# Point mutations in a nanobody designed against ParE

The target was the plasmid stabilization system protein ParE from Desulfovibrionaceae: MGNDAWSVRWTEGALEDFAEIIRYILVNEGSVTARELTDIIRKDAGQRLKTLPMRGHLVPELLQVSREYKEIHIKGFRMVYLPLKAEKTVWIMLVTRAQRSISSMLRKRLMPSVQNKSTPHN

The starting nanobody, numbered sequentially rather than by an antibody scheme, was: QLQLVESGGGLVQAGGSLRLSCTASGSLFLAGWFRQGPGKEREFVAYINWRSGSTYYADSVKGRFTISRDNAKNTLYLQMNSLKSEDTAVYYCAALANDEDEIYLVWGKGTRVTVSS

Predicted structure:
């Protein structure tokens, strides 16, 4: 019954990514906007990733390396994640603005650190 | 749930110094100081990147304020020197918490700093 929902976890790298985004919003747009964005990410990403994580898009920058990573787009941001089916856990690996190329970030964070453990490296 | 407690505020003469502390009940991922002056919106003061230790400051406080951390005590500090009347505000620490699948922007209750001439 309740086993259909996935757990959603954040790597330290993804937390730092999101923290930098929120800091930028706090400085430039204020605390109300920052709280609203945080709530949208928590609510929308959480709901989609907890229920239908396999419906995300493949990550174009990773197609030559791995098809296990997926992404969703929320409010102009890309969230790259790794669904671990055996553990029924989604790991959020990276968050960035949608127009930004992430090839170098992905290379530094995901290779060779992808493991079938409770906490993937990045 | 992450809890943040600020301390170190008070009344100080212009040109003086204060050191603010923010103690967290758990791990800090985003750690920064913000302030809200009378009749003003809350504004950014200082931030420290938890992984690299790099610091960033609002232009109005550069050279006068220093942010630092003590990971063993889960404590963030703000050393405020050469205080001016425009530094009068309630100072808040903020952190990004990740509590079992949930991410929150958490604020402390604030500590009041009053700079008199």
């Amino acid at each position: 019954m309740g086993n259909d929902a996935w757990s959603v976890r954040w790597t330290e790298g993804a937390l730092e990514d999101f923290a930098e985004i929120i800091r930028y919003i706090l400085v430039n747009e204020g605390s109300v906007t920052a709280r609203e964005l945080t709530d949208i990410i928590r609510k929308d990403a959480g709901q989609r990733l907890k229920t239908l994580p396999m419906r995300g898009h493949l990550v174009p920058e990773l197609l030559q390396v791995s098809r296990e990573y997926k992404e969703i787009h929320i409010k102009g941001f890309r969230m790259v994640y790794l669904p671990l089916k055996a553990e029924k856990t989604v790991w959020i690996m990276l968050v960035t603005r949608a127009q930004r190329s992430i090839s170098s970030m992905l290379r530094k964070r995901l290779m060779p650190s992808v493991q079938n453990k409770s906490t993937p490296h990045n | 749930q992450l809890q943040l407690v600020e301390s170190g505020g008070g009344l100080v003469q212009a040109g003086g110094s204060l050191r603010l502390s923010c103690t967290a009940s758990g791990s800090l991922f985003l750690a920064g100081w913000f302030r809200q002056g009378p009749g003003k919106e809350r504004e950014f003061v200082a931030y420290i990147n938890w992984r690299s230790g790099s610091t960033y400051y609002a232009d109005s406080v550069k050279g006068r304020f220093t942010i630092s951390r003590d990971n063993a005590k889960n404590t963030l500090y703000l050393q405020m020197n050469s205080l001016k009347s425009e530094d009068t505000a309630v100072y808040y620490c903020a952190a990004l918490a990740n509590d079992e699948d949930e991410i929150y922007l958490v604020w402390g209750k604030g500590t009041r700093v009053t700079v008199s001439s």

All structures and effects on binding described here were computed by a prediction model, so they are presumably sensible estimates, but none was measured.

1. The first candidate carried D101K. In the starting nanobody, Asp101 lay against ParE Val8 and hydrogen-bonded to its backbone. Predicted affinity fell, and the start remained the incumbent. Lys101 could not be placed reliably, so any explanation is tentative, but a positive charge may have been unwelcome near the target's Arg9 and Lys50.

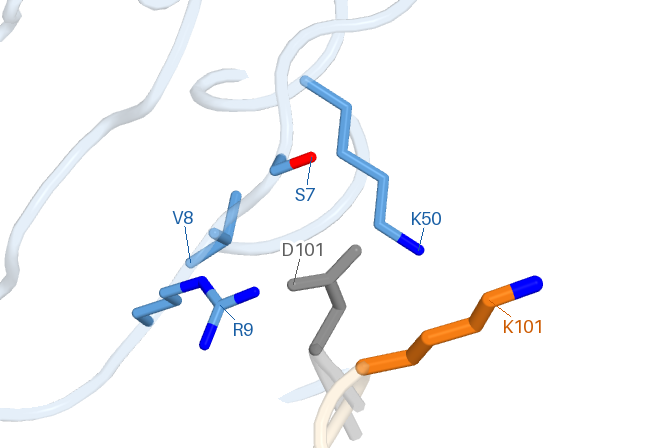
D101K, with the old side chain in gray, the new one in orange, and ParE Ser7, Val8, Arg9 and Lys50 in blue. These views use one predicted model apiece and draw its polar contacts as dashes; some don't hold up in repeat predictions, and the text doesn't count them.

2. Y47Q replaced a framework tyrosine that hydrogen-bonded to ParE Glu20 and rested on Arg23, both helical residues. Predicted binding was greatly reduced, and the mutation was dropped. No dependable arrangement emerged for Gln47. Glutamine can form hydrogen bonds too, so the broad surface of the ring may have been what was missed.

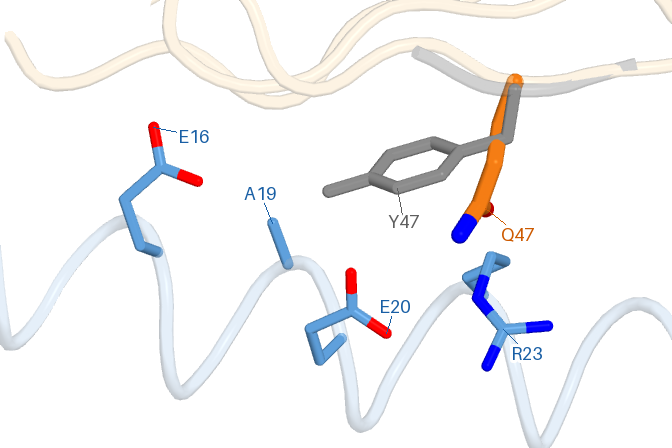
Y47Q laid onto the earlier design's pose, with ParE Glu16, Ala19, Glu20 and Arg23.

3. The nanobody's Leu96, at the base of CDR3, sat against ParE Phe18 and Ala19. The L96R candidate came out far behind in the prediction and was set aside. The arginine's position was uncertain, but a long, charged side chain would plausibly be hard to accommodate on this nonpolar patch.

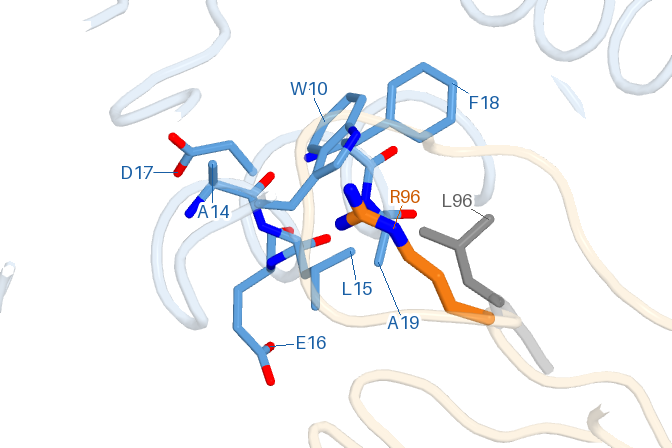
L96R laid onto the earlier design's pose, with ParE residues including Trp10, Leu15, Phe18 and Ala19.

4. N98Y changed a CDR3 asparagine that touched ParE Leu15. Predicted affinity rose sharply, and this candidate became the incumbent. Tyr98 kept the Leu15 contact and reached the target's strand, lying against Trp10 and hydrogen-bonding to its backbone. Elsewhere, nanobody Asp101 gained a salt bridge to ParE Arg9, and nanobody Leu105 met ParE Thr38. The benefit may have come from better seating of the whole loop rather than from any single contact.

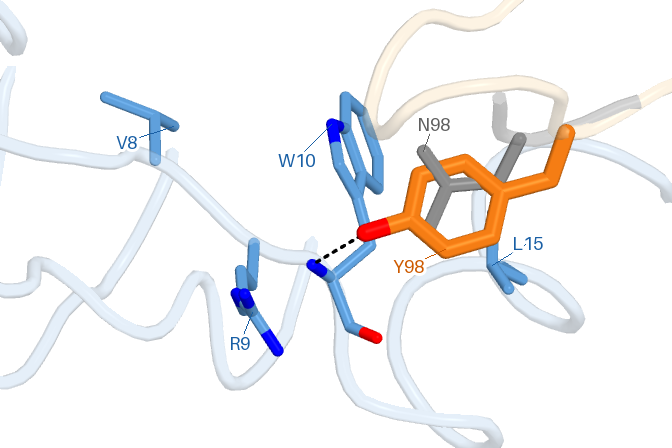
N98Y beside ParE Val8, Arg9, Trp10 and Leu15.

5. Y98L exchanged that tyrosine, with its backbone hydrogen bond and its contacts to ParE Trp10 and Leu15, for an aliphatic residue. Predicted binding was essentially unchanged, and the incumbent kept Tyr98. Leu98 touched only the target's Leu15. The bond to the strand was apparently dispensable here, perhaps because a good nonpolar fit compensated for it.

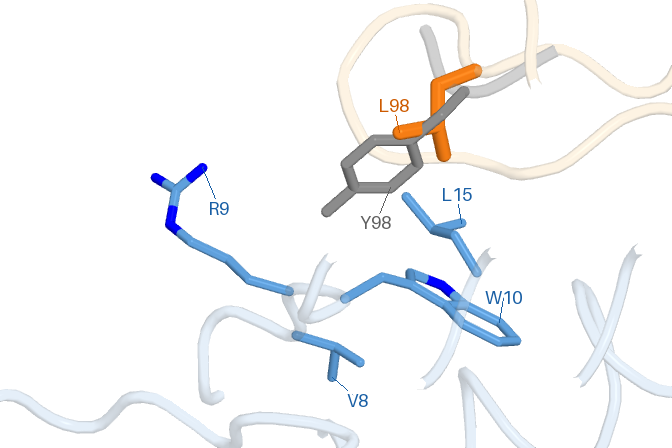
Y98L with ParE Val8, Arg9, Trp10 and Leu15.

6. In CDR1, F29P altered a phenylalanine that also leaned on ParE Leu15. The mutation was computed to be unfavorable and was not kept. Pro29 made no lasting contact with the target. Its small ring probably could not span the gap, and proline may also have constrained the loop's backbone.

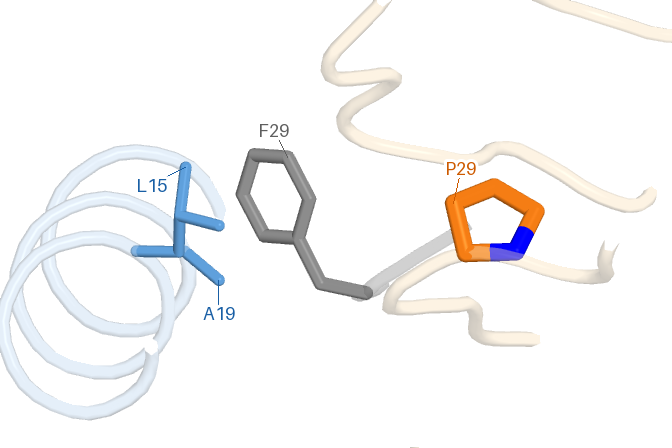
F29P near ParE Leu15 and Ala19.

7. The nanobody's Arg51 lay along ParE Glu12 and Glu16, forming a salt bridge with the former. With R51N, predicted affinity held about level, so the arginine stayed. Asn51 gave up Glu12 but remained against Glu16 and hydrogen-bonded to it. One polar interaction seems to have substituted for another, which is plausible where water weakens the advantage of a charge pair.

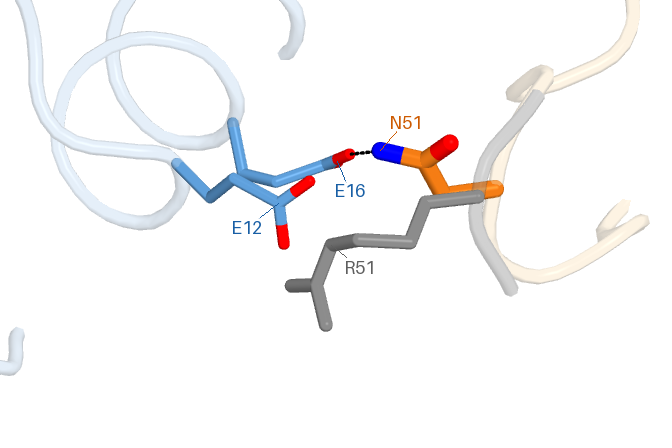
R51N with ParE Glu12 and Glu16.

8. Y98F removed only the hydroxyl from the tyrosine that contacted ParE Trp10 and Leu15 and bonded to the Trp10 backbone. This was predicted to diminish binding severely, and Tyr98 was retained. Phe98 still touched Trp10 but had neither the hydrogen bond nor the Leu15 contact. Since leucine had managed without the bond, its loss alone was an insufficient explanation. Possibly a rigid ring needed that anchor to sit well, whereas leucine could fit in another way.

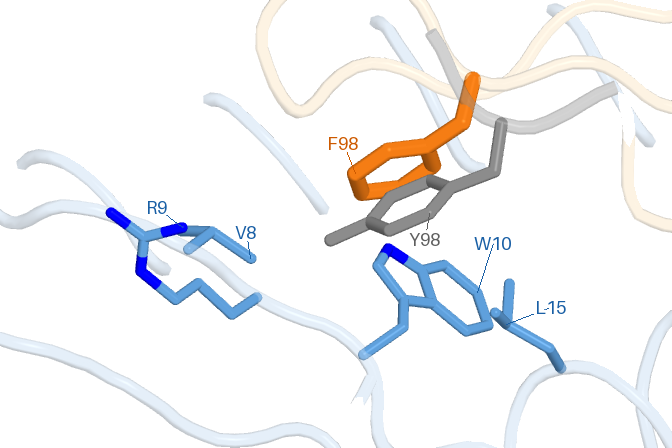
Y98F alongside ParE Val8, Arg9, Trp10 and Leu15.

9. F29Y added a hydroxyl to the CDR1 ring resting on ParE Leu15. Predicted binding was improved, and the mutation joined N98Y in the incumbent. Tyr29 preserved the Leu15 contact while also touching and hydrogen-bonding to the target's Glu12. Tyrosine likely suited this boundary between nonpolar and acidic surface because it could serve both.

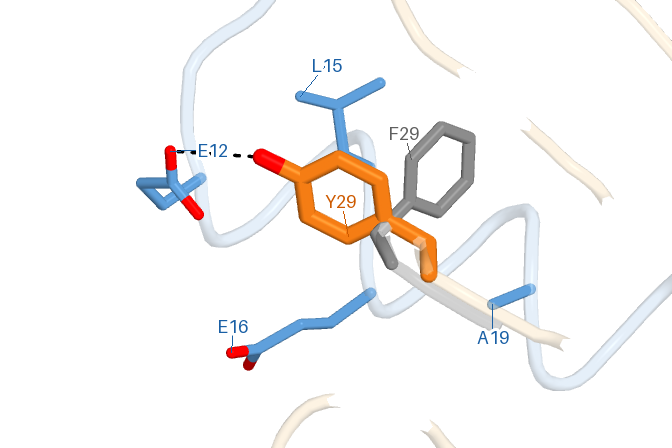
F29Y with ParE Glu12, Leu15, Glu16 and Ala19.

10. D101W put a bulky aromatic residue in place of the aspartate, which by now lay against ParE Arg9 in a salt bridge. The candidate came out roughly even in the prediction, and Asp101 remained. Trp101 rested on the same arginine. Contact with the indole may have offset the lost charge pair, or that pair may have contributed little.

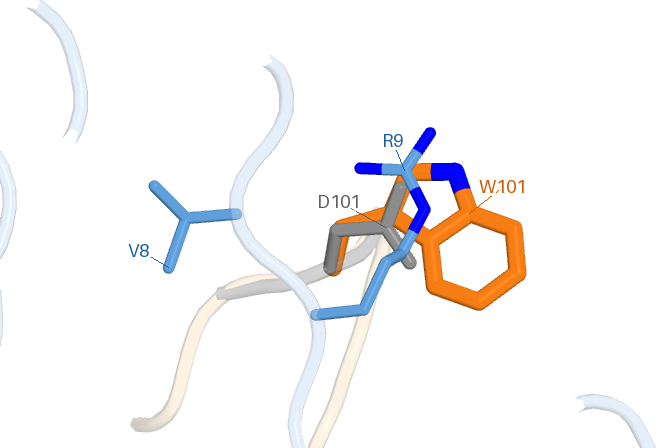
D101W next to ParE Val8 and Arg9.

11. The nanobody's Leu105 contacted Ala34, Arg35 and Thr38 on a ParE helix. L105F was predicted to boost binding and was carried forward with Tyr29 and Tyr98. Phe105 retained those partners and also reached Ile22 and Leu26 on the neighboring helix, suggesting that the larger ring filled the space between the helices more completely. In addition, the nanobody's Phe34 met ParE Ser31, its own Arg42 hydrogen-bonded to that serine, and its Trp107 touched ParE Arg35.

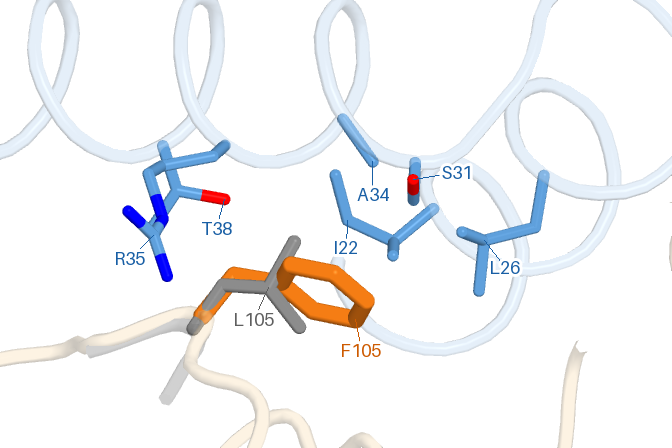
L105F among ParE Ile22, Leu26, Ser31, Ala34, Arg35 and Thr38.

12. D101G removed the side chain that paired with ParE Arg9. Predicted affinity hardly moved, and the incumbent stood. Gly101 only grazed the target's Val8 and Trp10. With both glycine and tryptophan tolerated, the salt bridge looked unimportant. The earlier lysine result, obtained in the starting design, more likely reflected added positive charge than the loss of aspartate.

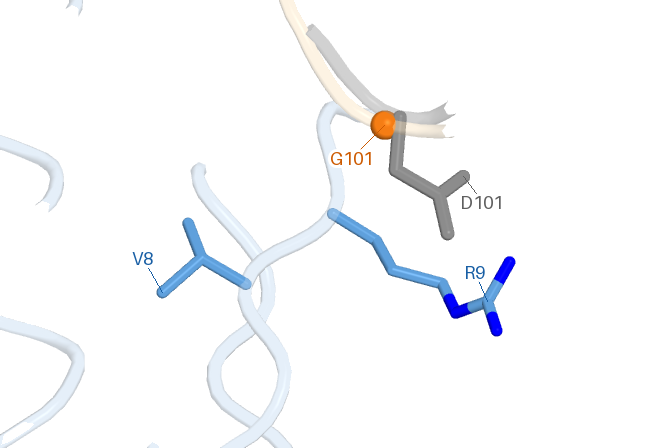
D101G with ParE Val8 and Arg9.

13. Y104G took away a CDR3 ring that lay against the target's Arg42. Predicted binding was reduced, so the tyrosine was kept. Gly104 merely brushed ParE Thr38. Nanobody Ile103 lost its contact with ParE Ile41, nanobody Arg42 lost its bond to ParE Ser31, and nanobody Tyr56 shifted from ParE Arg23 to Val27. These scattered changes suggested that Tyr104 helped hold the loop in position as well as making its own contact.

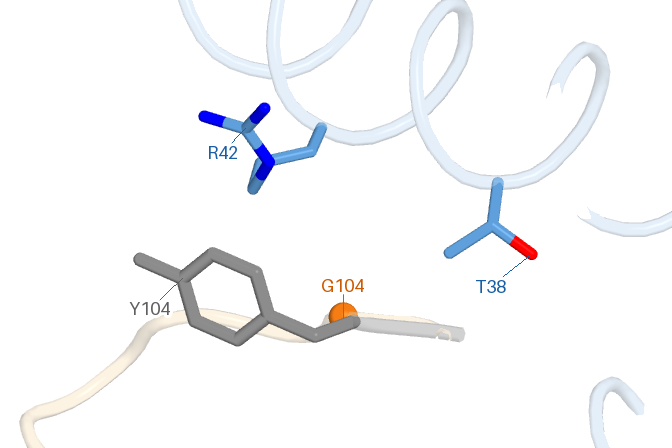
Y104G beside ParE Thr38 and Arg42.

14. Y98H substituted a smaller, polar ring for the tyrosine that spanned ParE Trp10 and Leu15 and bonded to the strand. Predicted affinity fell steeply, leaving the incumbent in place. His98 touched both residues but made no hydrogen bond. The nanobody also lost the packing of Tyr29 on ParE Glu12 and of Asp101 on ParE Arg9, along with the bond from its Arg42 to ParE Ser31. Touching Leu15 was evidently not enough, and histidine may have offered neither tyrosine's anchor nor leucine's nonpolar fit.

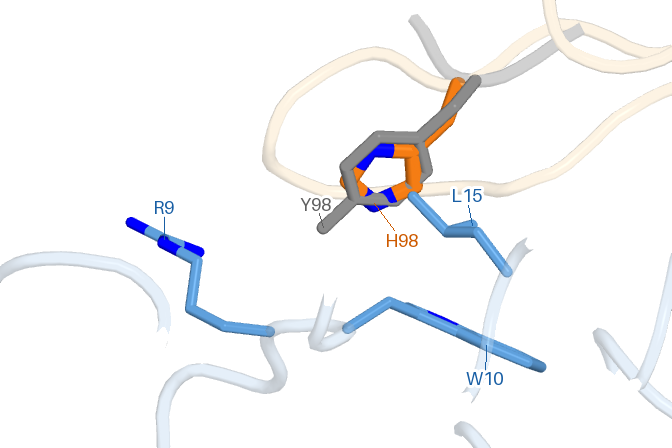
Y98H with ParE Arg9, Trp10 and Leu15.

15. The nanobody's Tyr56 rested on ParE Arg23, and Y56N shortened it to a small amide. Predicted binding was about the same, and the mutation was not adopted. Asn56 had no consistent partner on the target, which implied that the tyrosine's contact had been worth little.

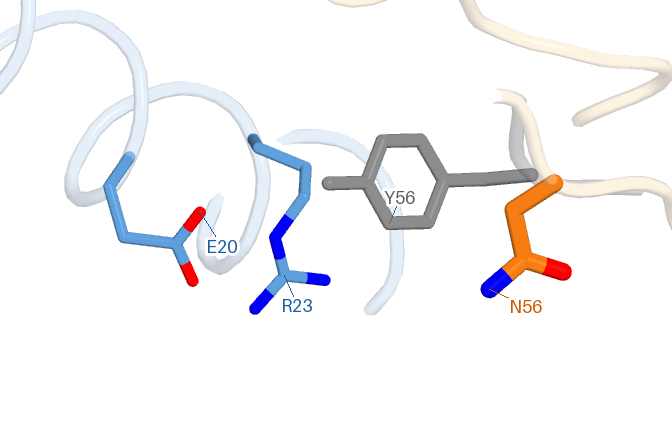
Y56N near ParE Glu20 and Arg23.

16. F105D placed a carboxylate where phenylalanine contacted ParE Ile22, Leu26, Ala34, Arg35 and Thr38. It was computed to be strongly unfavorable, and Phe105 stayed. Asp105 formed a salt bridge with Arg35 but gave up the packing across the helices. Nanobody Phe44 moved from ParE Val27 to Leu26 and nanobody Ile103 picked up ParE Leu15, while the nanobody's Leu30 and Arg42 lost ParE Arg23 and Ser31, respectively. A charge pair apparently could not repay the loss of so much nonpolar contact.

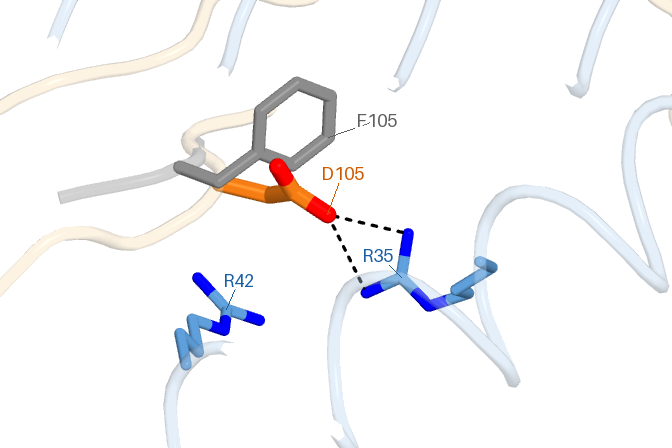
F105D, with the old binder laid onto the new pose, beside ParE Arg35 and Arg42.

17. Y29R replaced the tyrosine that touched ParE Glu12 and Leu15 and hydrogen-bonded to the glutamate. The prediction put this candidate about level with the incumbent, which kept Tyr29. Arg29 formed salt bridges with the target's Glu12 and Glu16 while still lying on Leu15. Its aliphatic stem and charged tip probably did much the same job as tyrosine's ring and hydroxyl.

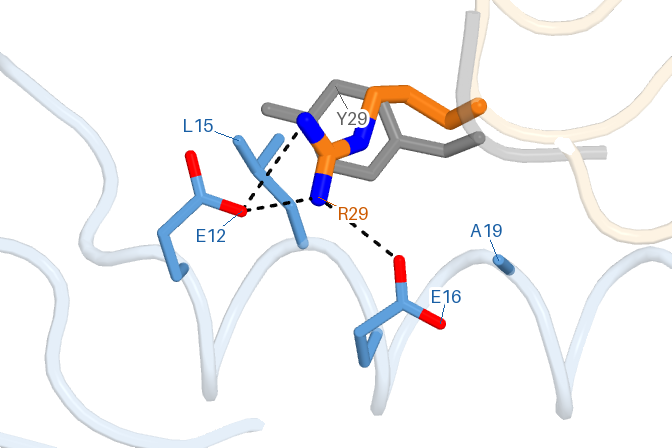
Y29R with ParE Glu12, Leu15, Glu16 and Ala19.

18. L96Q introduced an amide where leucine now contacted ParE Phe18, Ala19 and Ile22. The mutation was computed to be roughly neutral, and Leu96 remained. Gln96 lost Ile22 but stayed against Phe18 and Ala19 and hydrogen-bonded to the Ala19 backbone. The site thus seemed to accept some polarity, pointing to charge or length as the earlier problem with arginine.

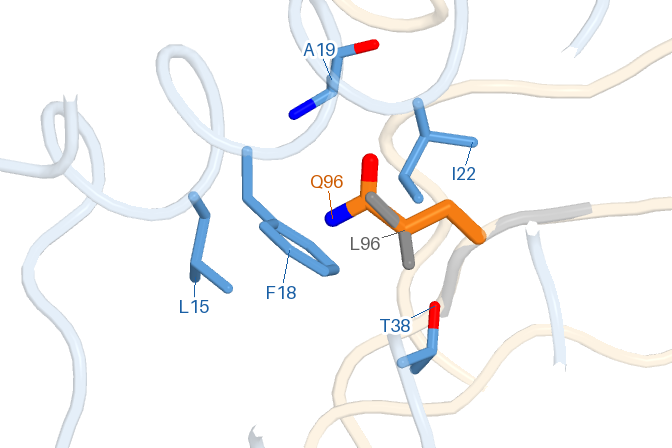
L96Q among ParE Leu15, Phe18, Ala19, Ile22 and Thr38.

19. Y104D swapped the ring lying on ParE Arg42 for a short acid. The candidate came out behind in the prediction and was not taken forward. Asp104 made a salt bridge with that arginine but also sat close to the like charge of ParE Asp39. Nanobody Ile103 lost ParE Thr38 and Ile41, and the bond from the nanobody's Arg42 to ParE Ser31 disappeared. Repulsion may have contributed, although the similar result with glycine suggested the missing ring as the shared cause.

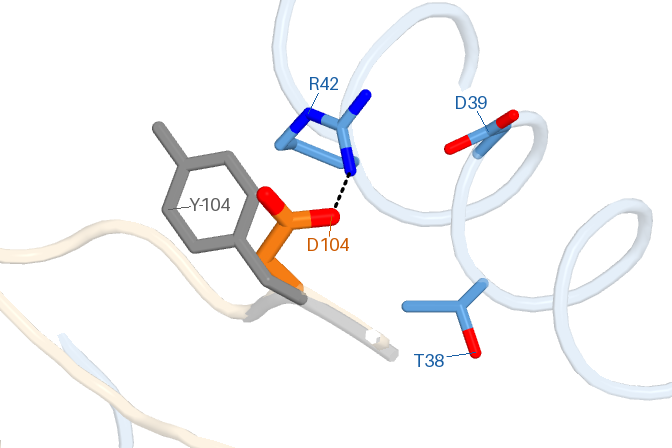
Y104D with ParE Thr38, Asp39 and Arg42.

The best design overall combined F29Y, N98Y and L105F. It came out far ahead of the start in the prediction, and its interface was modelled with confidence.

Its sequence was: QLQLVESGGGLVQAGGSLRLSCTASGSLYLAGWFRQGPGKEREFVAYINWRSGSTYYADSVKGRFTISRDNAKNTLYLQMNSLKSEDTAVYYCAALAYDEDEIYFVWGKGTRVTVSS

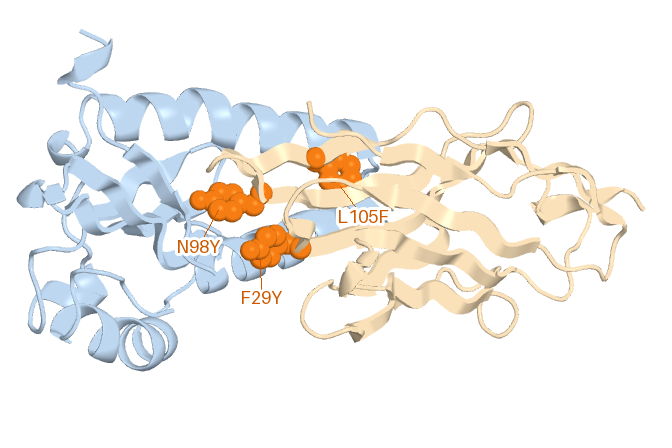
The whole final complex, with ParE in pale blue, the nanobody in pale orange, and the side chains that differ from the start as orange spheres.

Against ParE, the predictions favored a largely hydrophobic CDR3 covering the helices and reaching the adjacent strand. At nanobody position 98, they preferred tyrosine against ParE Trp10 and Leu15, with leucine about as good. Position 105 did best with phenylalanine bridging the helices, and position 96 with a medium-sized, uncharged residue over ParE Phe18 and Ala19. Tyr104 was worth keeping against the target's Arg42, possibly because it supported the nanobody's Ile103, which made broad contacts but was never varied.

Outside CDR3, the predictions favored a long side chain with a polar tip at position 29, either tyrosine or arginine, to cover ParE Leu15 and reach Glu12. The nanobody's Tyr47, which ended up against ParE Leu26, also appeared important, though only glutamine was tried in its place. Positions 51, 56 and 101 were more forgiving.

The changes predicted to diminish binding, and so the ones to avoid, were positive charge at 96 or 101, proline at 29, glutamine at 47, phenylalanine or histidine at 98, glycine at 104, and aspartate at 104 or 105. Although ParE presented arginines beside those last two positions, the predictions favored aromatic packing there over a new salt bridge.